Client: What is the target, and where does the binder sit?

Consultant: It is a DUF1292 domain-containing protein from Eubacteriales, possibly just one domain of it. The site covers its first strand, neighbouring strands and several acidic loops. All structures and outcomes here are model predictions, so experiments might show different binding effects.

Client: The target sequence is: MEESLIVLMLKNKESGFLEKELQTLSVKENDEYILNIFAVEDSGNTEIHIKLTTDNDVEDWEYSAIYDYYDTDVFKSEVICVKEDYDNYNPVWELVVPFSDSKEENEKMINKITQLHKSELQSVLQAIKDKENEYKDE

The starting design, a 65-residue minibinder, is: GVRILLHFYADVPKDDVDEFLDDVVYRVENVLGFRIEAVEAKPPPPRNGDPDRVVVPVIVQLLPR

Predicted structure:
Amino acid sequence: MEESLIVLMLKNKESGFLEKELQTLSVKENDEYILNIFAVEDSGNTEIHIKLTTDNDVEDWEYSAIYDYYDTDVFKSEVICVKEDYDNYNPVWELVVPFSDSKEENEKMINKITQLHKSELQSVLQAIKDKENEYKDE
Amino acid sequence: GVRILLHFYADVPKDDVDEFLDDVVYRVENVLGFRIEAVEAKPPPPRNGDPDRVVVPVIVQLLPR
Repeated sequence: MEESLIVLMLKNKESGFLEKELQTLSVKENDEYILNIFAVEDSGNTEIHIKLTTDNDVEDWEYSAIYDYYDTDVFKSEVICVKEDYDNYNPVWELVVPFSDSKEENEKMINKITQLHKSELQSVLQAIKDKENEYKDE
Repeated sequence: GVRILLHFYADVPKDDVDEFLDDVVYRVENVLGFRIEAVEAKPPPPRNGDPDRVVVPVIVQLLPR
């Protein structure tokens, strides 16, 4: 098991550049699913944005099938919002969660979210195994 | 081992990708003050995007401070 230390940066919304280190978060498992993670501050509230993706490149037919079968309700009330992000080669879901001054709370939240994502993605990949002909048509 | 990671993500004109990556390296080292071990960028174009723009996820692996 490989541990990653993720430097959580505050992102400037106008420039898009990372300005300031907020915390360094230990991610002990499932960091391969994290495409992007940063914080933004808006009106005194700080939120963490997380983009989650697949751990491997998906086939053309799988792209739509994965979005169709992926149930974002697995996150329930853990996240402020979740949306599909169609700008990437692979399926991506962008999640927003509250930022905590407690490093341990942020680490716990990220671990929970990545585990929920991994479990749902694995379930989806199993469920679509026999759907290739339905999605392969042009 | 332990990896120390910075995540960057930007939607840029495809002709500007190299300049964007150079700017990331410059700012990480000279503005933020980190030492870089490696840069990993995944350049494939989006399936459903503007053909003249690319989304560039970048992972910058840092040396220990």

What does V2F do, at the start of the binder's first strand?

Consultant: The design ranks far worse. Val2 rests against target Leu5, but with phenylalanine the model cannot place the binder reliably. The ring may be too bulky for this spot.

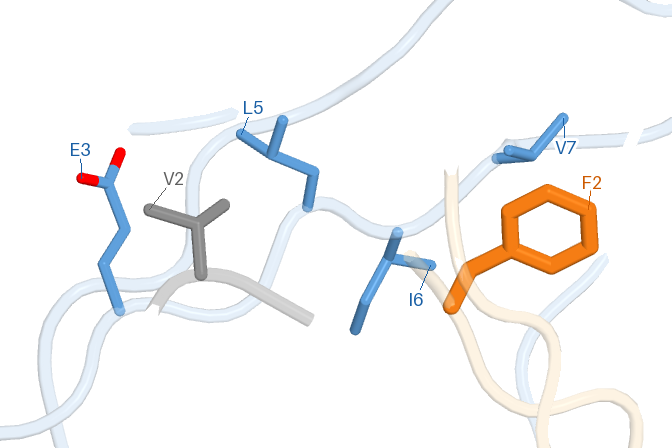
V2F laid onto the earlier pose near target Glu3, Leu5 and Val7, with the old side chain gray, the new one orange and target residues blue. Throughout, dashed lines are the polar contacts of just the one model drawn; only those that persist from model to model count as bonds in the text.

Client: And L6N, further along that strand?

Consultant: It is predicted to impair binding severely. Leu6 lies against target Val7 and Met9, and the mutant has no dependable pose. A polar amide probably suits those greasy neighbours poorly.

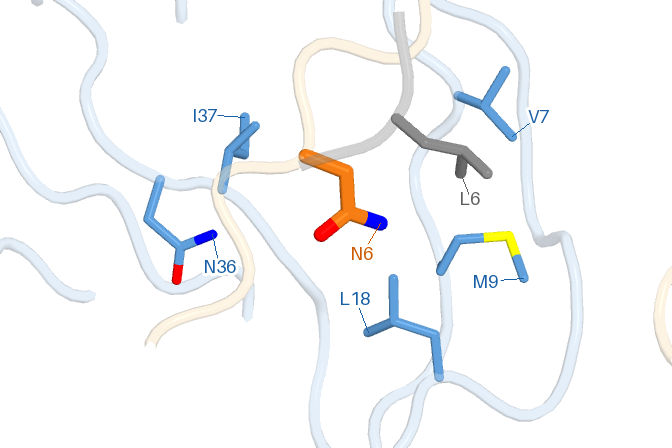
L6N laid onto the earlier pose near target Val7, Met9 and Leu18.

Client: What about Y9S in the same strand, with R27Y in the first helix?

Consultant: The modelled interaction gets much weaker. Tyr9 touches target Leu35, Asn36, Lys51 and Asn88 and hydrogen-bonds to Asp85 and Asn88, while Arg27 leans on target Phe17. The mutant's placement is uncertain, and the two effects can't be separated.

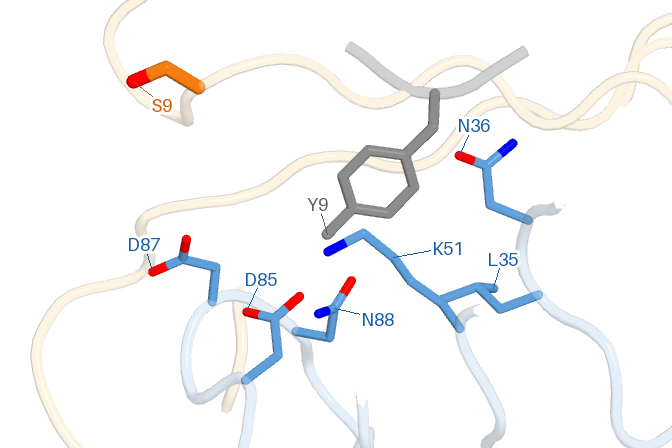
Y9S laid onto the earlier pose near target Leu35, Lys51 and Asn88.

Client: How does R47F fare, in a binder loop?

Consultant: It ranks worse. Arg47 forms a salt bridge with target Asp60, hydrogen-bonds to the backbone of Val58 and Tyr89, and lies against Tyr63 and Tyr89. Phenylalanine offers neither charge nor side-chain hydrogen bonds, which may be why no clear pose emerges.

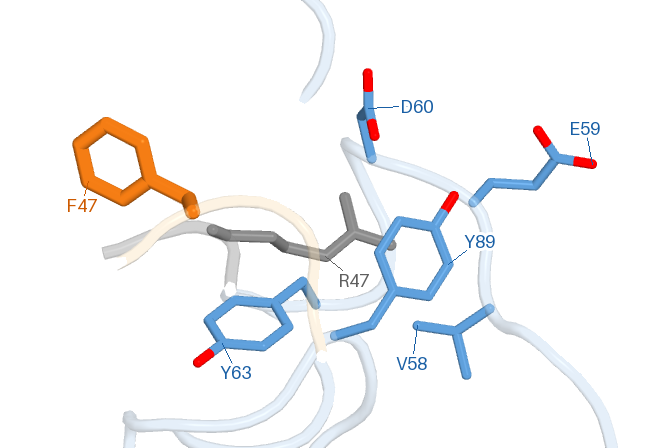
R47F laid onto the earlier pose near target Asp60, Tyr63 and Tyr89.

Client: And R47Q?

Consultant: This design ranks far worse, also without a trustworthy pose. Glutamine can donate hydrogen bonds, but it is shorter and neutral, so polarity alone seems insufficient beside target Asp60.

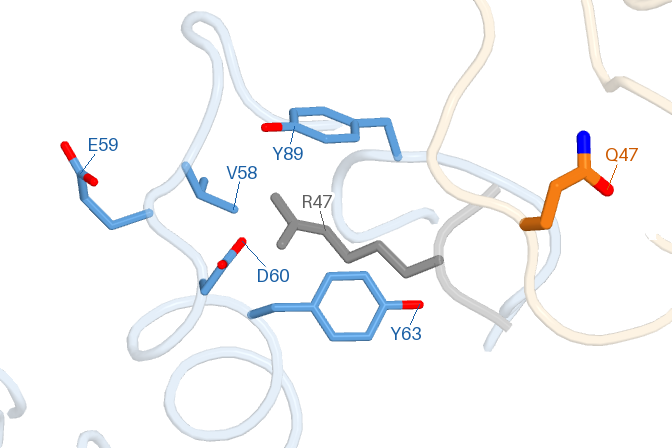
R47Q laid onto the earlier pose near target Val58, Asp60 and Tyr89.

Client: What happens with Y9N?

Consultant: The modelled interaction weakens sharply, and the binder's position becomes uncertain. This single mutation shows that position 9 matters in itself. Asparagine probably cannot cover target Leu35, Asn36 and Lys51 as the ring does.

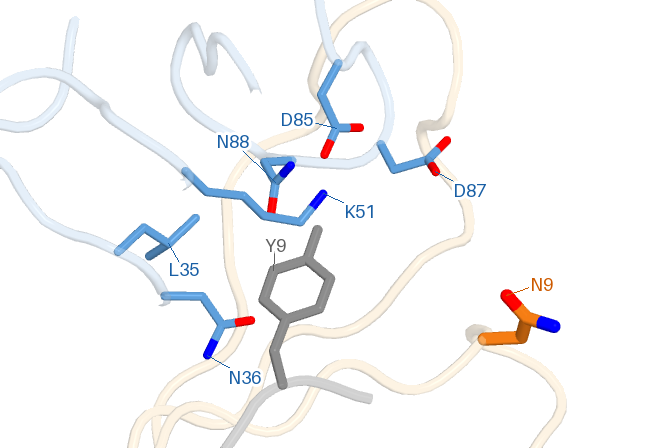
Y9N laid onto the earlier pose near target Leu35, Asn36 and Lys51.

Client: What about F34V, in a loop?

Consultant: It is predicted to impair binding greatly, leaving no reliable pose. Phe34 only grazes target Val7 and Glu21, so its contacts don't explain this. The ring might support the binder's own fold.

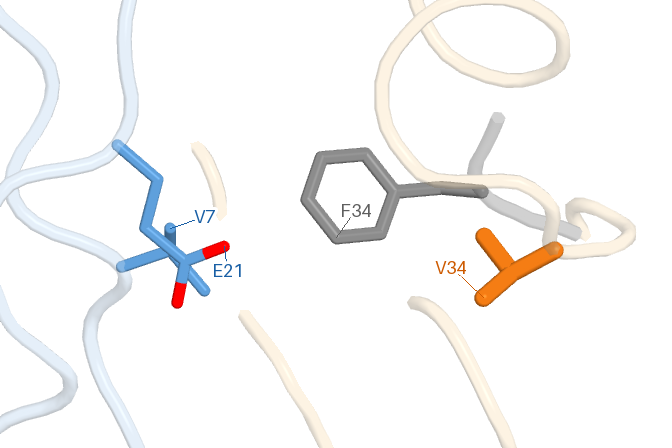
F34V near target Val7 and Glu21.

Client: And L5K, in the first strand?

Consultant: That ranks better and becomes the current lead. Lys5 keeps the backbone hydrogen bonds to target Leu5 and Val7 and adds a salt bridge with Asp31. The charge pairing apparently outweighs two lost hydrogen bonds, from binder Arg3 to target Ser4 and binder Tyr9 to target Asp85.

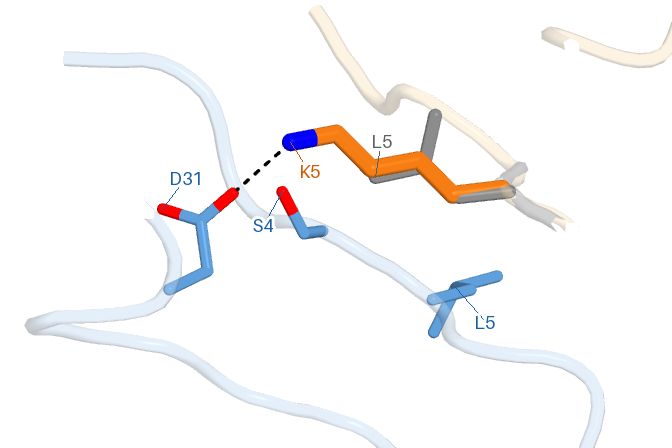
L5K near target Ser4, Leu5 and Asp31.

Client: What do R3T and F8N do together in that strand?

Consultant: They rank far worse than the current lead. Thr3 retains the backbone pairing with target Glu3 and Leu5, and Asn8 still touches Leu18 while gaining a backbone hydrogen bond to Asn36. Despite some other gains, binder Leu6, His7 and Tyr9 lose contact with target Val7, Ile34 and Leu35, respectively. The strand may sit less snugly, but neither mutation can be singled out.

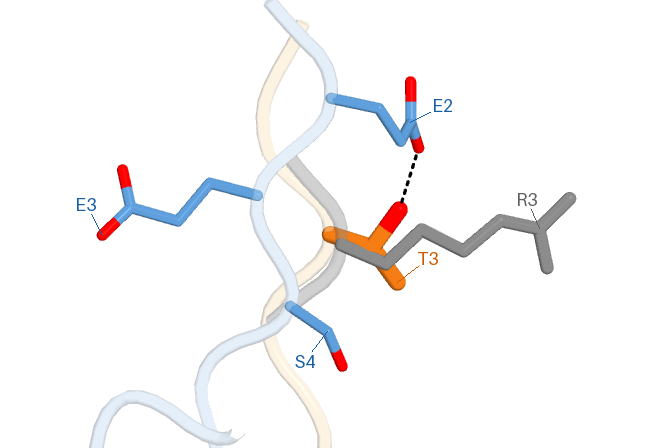
R3T near target Glu2, Glu3 and Ser4.

Client: How about R47Y?

Consultant: The modelled interaction gets far weaker, with no convincing placement. Even a ring with a hydroxyl fails to replace arginine, suggesting that its reach and its charge beside target Asp60 both count.

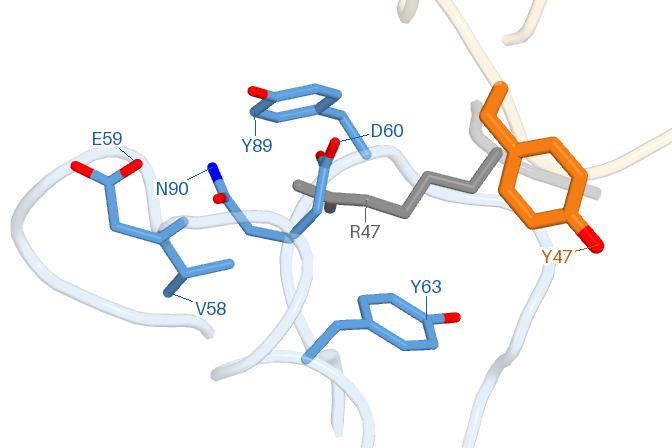
R47Y near target Asp60, Tyr63 and Tyr89.

Client: And P45V, in the same loop?

Consultant: It ranks worse. Pro45 just brushes target Tyr89, whereas valine sits against Asn88 and Tyr89, and binder Arg47 gains a salt bridge with target Asp87. However, binder Pro44 loses its contact with Tyr89. Proline's stiffness may be worth more than the added contacts.

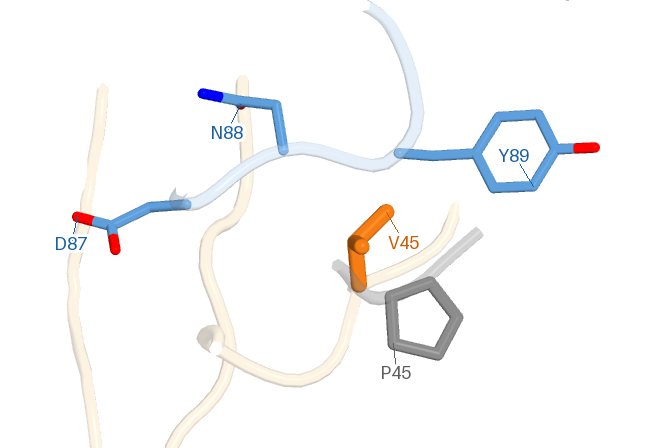
P45V near target Asp87, Asn88 and Tyr89.

Client: What does P44R do next door?

Consultant: It is predicted to improve binding, and joins L5K in the current lead. Arg44 keeps proline's contact with target Tyr89 and adds a salt bridge to Asp57, as does binder Lys42. Binder Arg47 gains a backbone hydrogen bond with target Asn88, though binder His7 loses its bond to Leu35. Extra positive charge seems to suit this acidic patch.

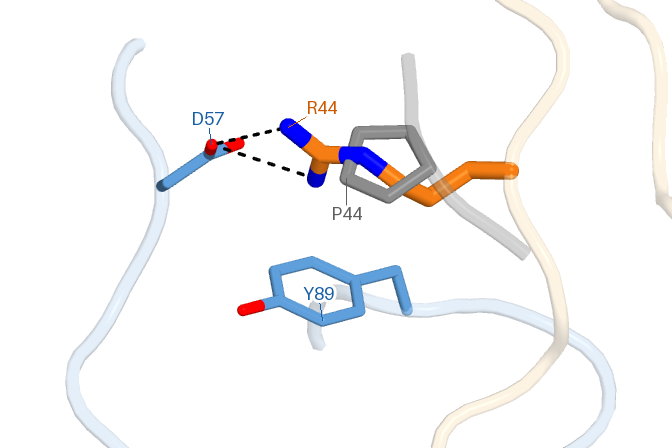
P44R near target Asp57 and Tyr89.

Client: Suppose L32F, in the first helix, is combined with R44P?

Consultant: The modelled interaction gets weaker. Phe32 extends leucine's contact with target Met9 to Leu18 and Glu19, but with proline restored, both salt bridges to target Asp57 and the backbone bond to Asn88 disappear. That reversal plausibly explains the drop, leaving L32F's own effect unknown.

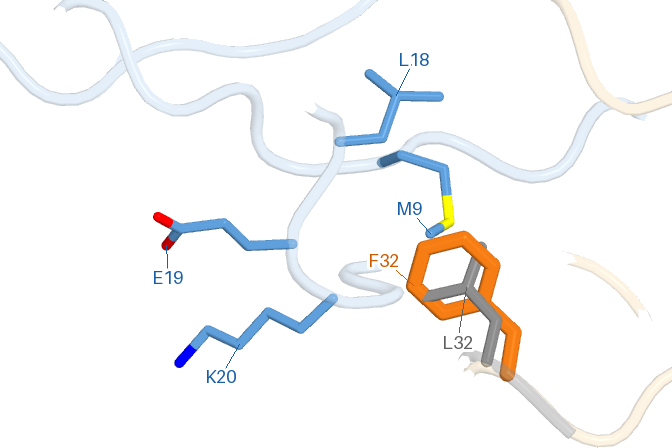
L32F near target Met9, Leu18 and Glu19.

Client: What about H7F with F8V, in the first strand?

Consultant: The pair ranks better, and both enter the current lead. Phe7 keeps histidine's contacts with target Ile34, Asn36 and Ile37 and adds Ile6 and Leu35. Val8 hardly reaches target Leu18, which the old ring touched, but binder Leu6 and Leu32 now meet it, with Leu6 leaving Val7. Binder Phe34 also gains target Met9. Better hydrophobic packing is a likely reason, though neither mutation can take sole credit.

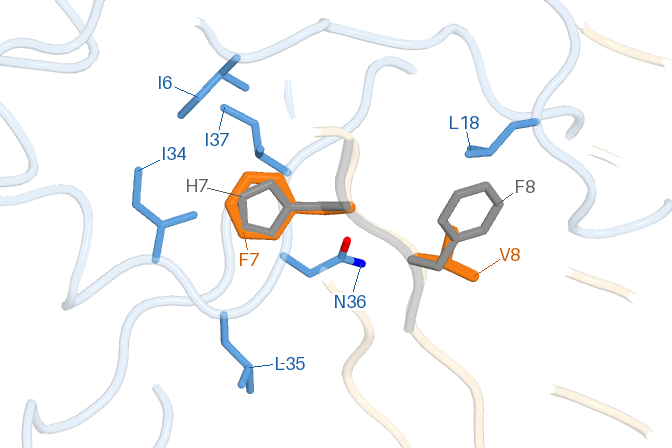
H7F and F8V near target Ile6, Leu18, Ile34 and Ile37.

Client: And R27L, in the helix?

Consultant: It ranks about the same, so Arg27 stays. Leucine gives up the contact with target Phe17 and only skims Leu18, which binder Leu6 stops touching. These contacts appear to contribute little.

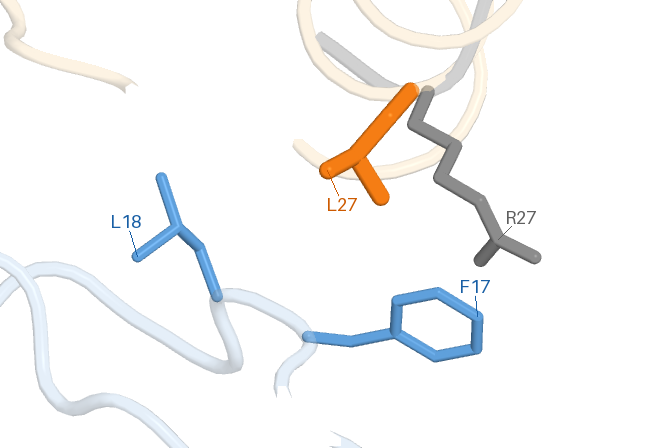
R27L near target Phe17 and Leu18.

Client: What does F7Y change?

Consultant: Predicted binding is essentially unchanged, and the current lead keeps Phe7. Tyrosine meets the same target residues, Ile6 and Ile34 through Ile37, so the hydroxyl seems tolerated without adding anything.

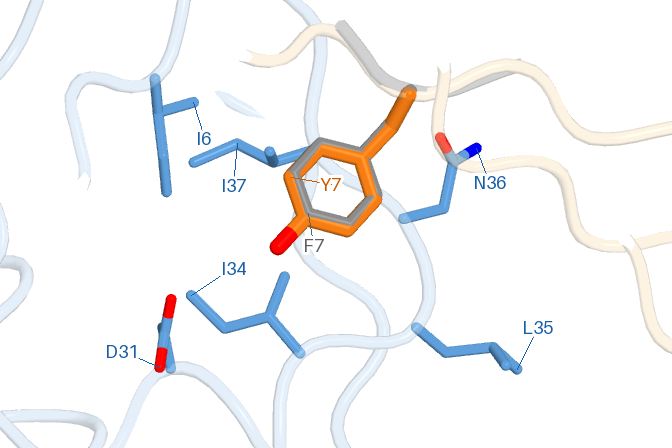
F7Y near target Ile6, Asp31, Ile34 and Ile37.

Client: How does Y9F fare with the loop mutation R35E?

Consultant: The modelled interaction holds about level, and neither is adopted. Phe9 loses the hydrogen bond to target Asn88 but still covers Leu35, Asn36 and Lys51, while binder Pro46 picks up Asn88. Binder position 35 has no lasting target contact either way. Alongside Y9N, this suggests the ring matters more than its hydroxyl.

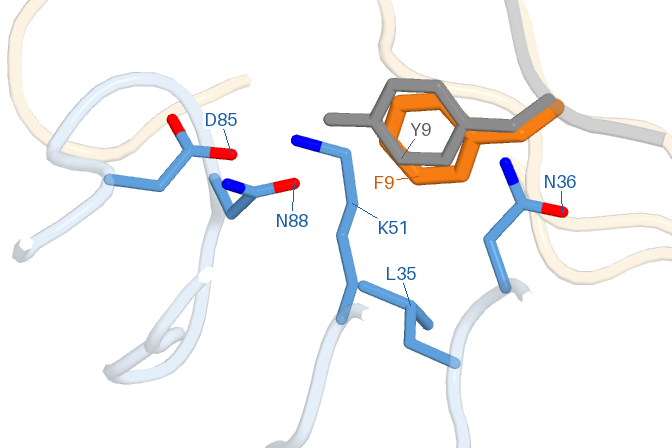
Y9F near target Leu35, Lys51 and Asn88.

Client: Which design is best overall?

Consultant: The one carrying L5K, H7F, F8V and P44R. It ranks far better than the start, and its interface is predicted with confidence.

Its sequence is: GVRIKLFVYADVPKDDVDEFLDDVVYRVENVLGFRIEAVEAKPRPPRNGDPDRVVVPVIVQLLPR

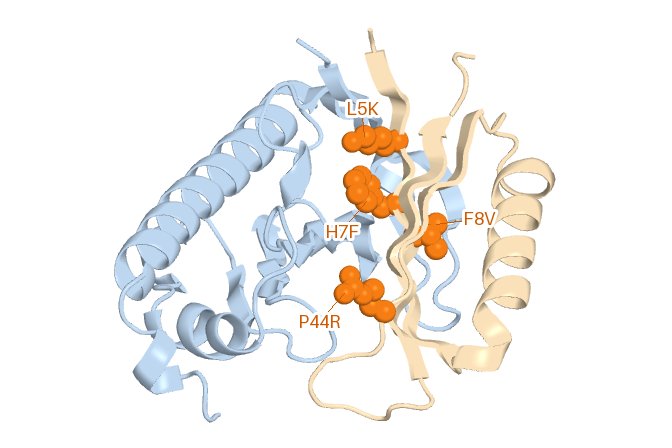
The final complex, with the target pale blue, the binder pale orange and side chains that differ from the start as orange spheres.

Client: So what does this target want from a binder?

Consultant: The predictions favor a first strand that pairs its backbone with target Glu3, Leu5 and Val7. Along it, they favor a compact valine at binder position 2, lysine at 5 for target Asp31, and leucine at 6 against Met9 and Leu18. Aromatic rings suit position 7, over target Ile6 and Ile34 through Ile37, and position 9, over Leu35 and Lys51, with hydroxyls apparently optional. Valine at 8 is supported only together with Phe7.

In the binder's loop, they favor positive charge, with Arg44 and Lys42 facing target Asp57 and Arg47 facing Asp60. They disfavor a bulky ring at 2, small polar residues at 6 or 9, and neutral replacements for Arg47. Binder Phe34 and Pro45 also look worth keeping, since both resist replacement by valine despite their modest contacts.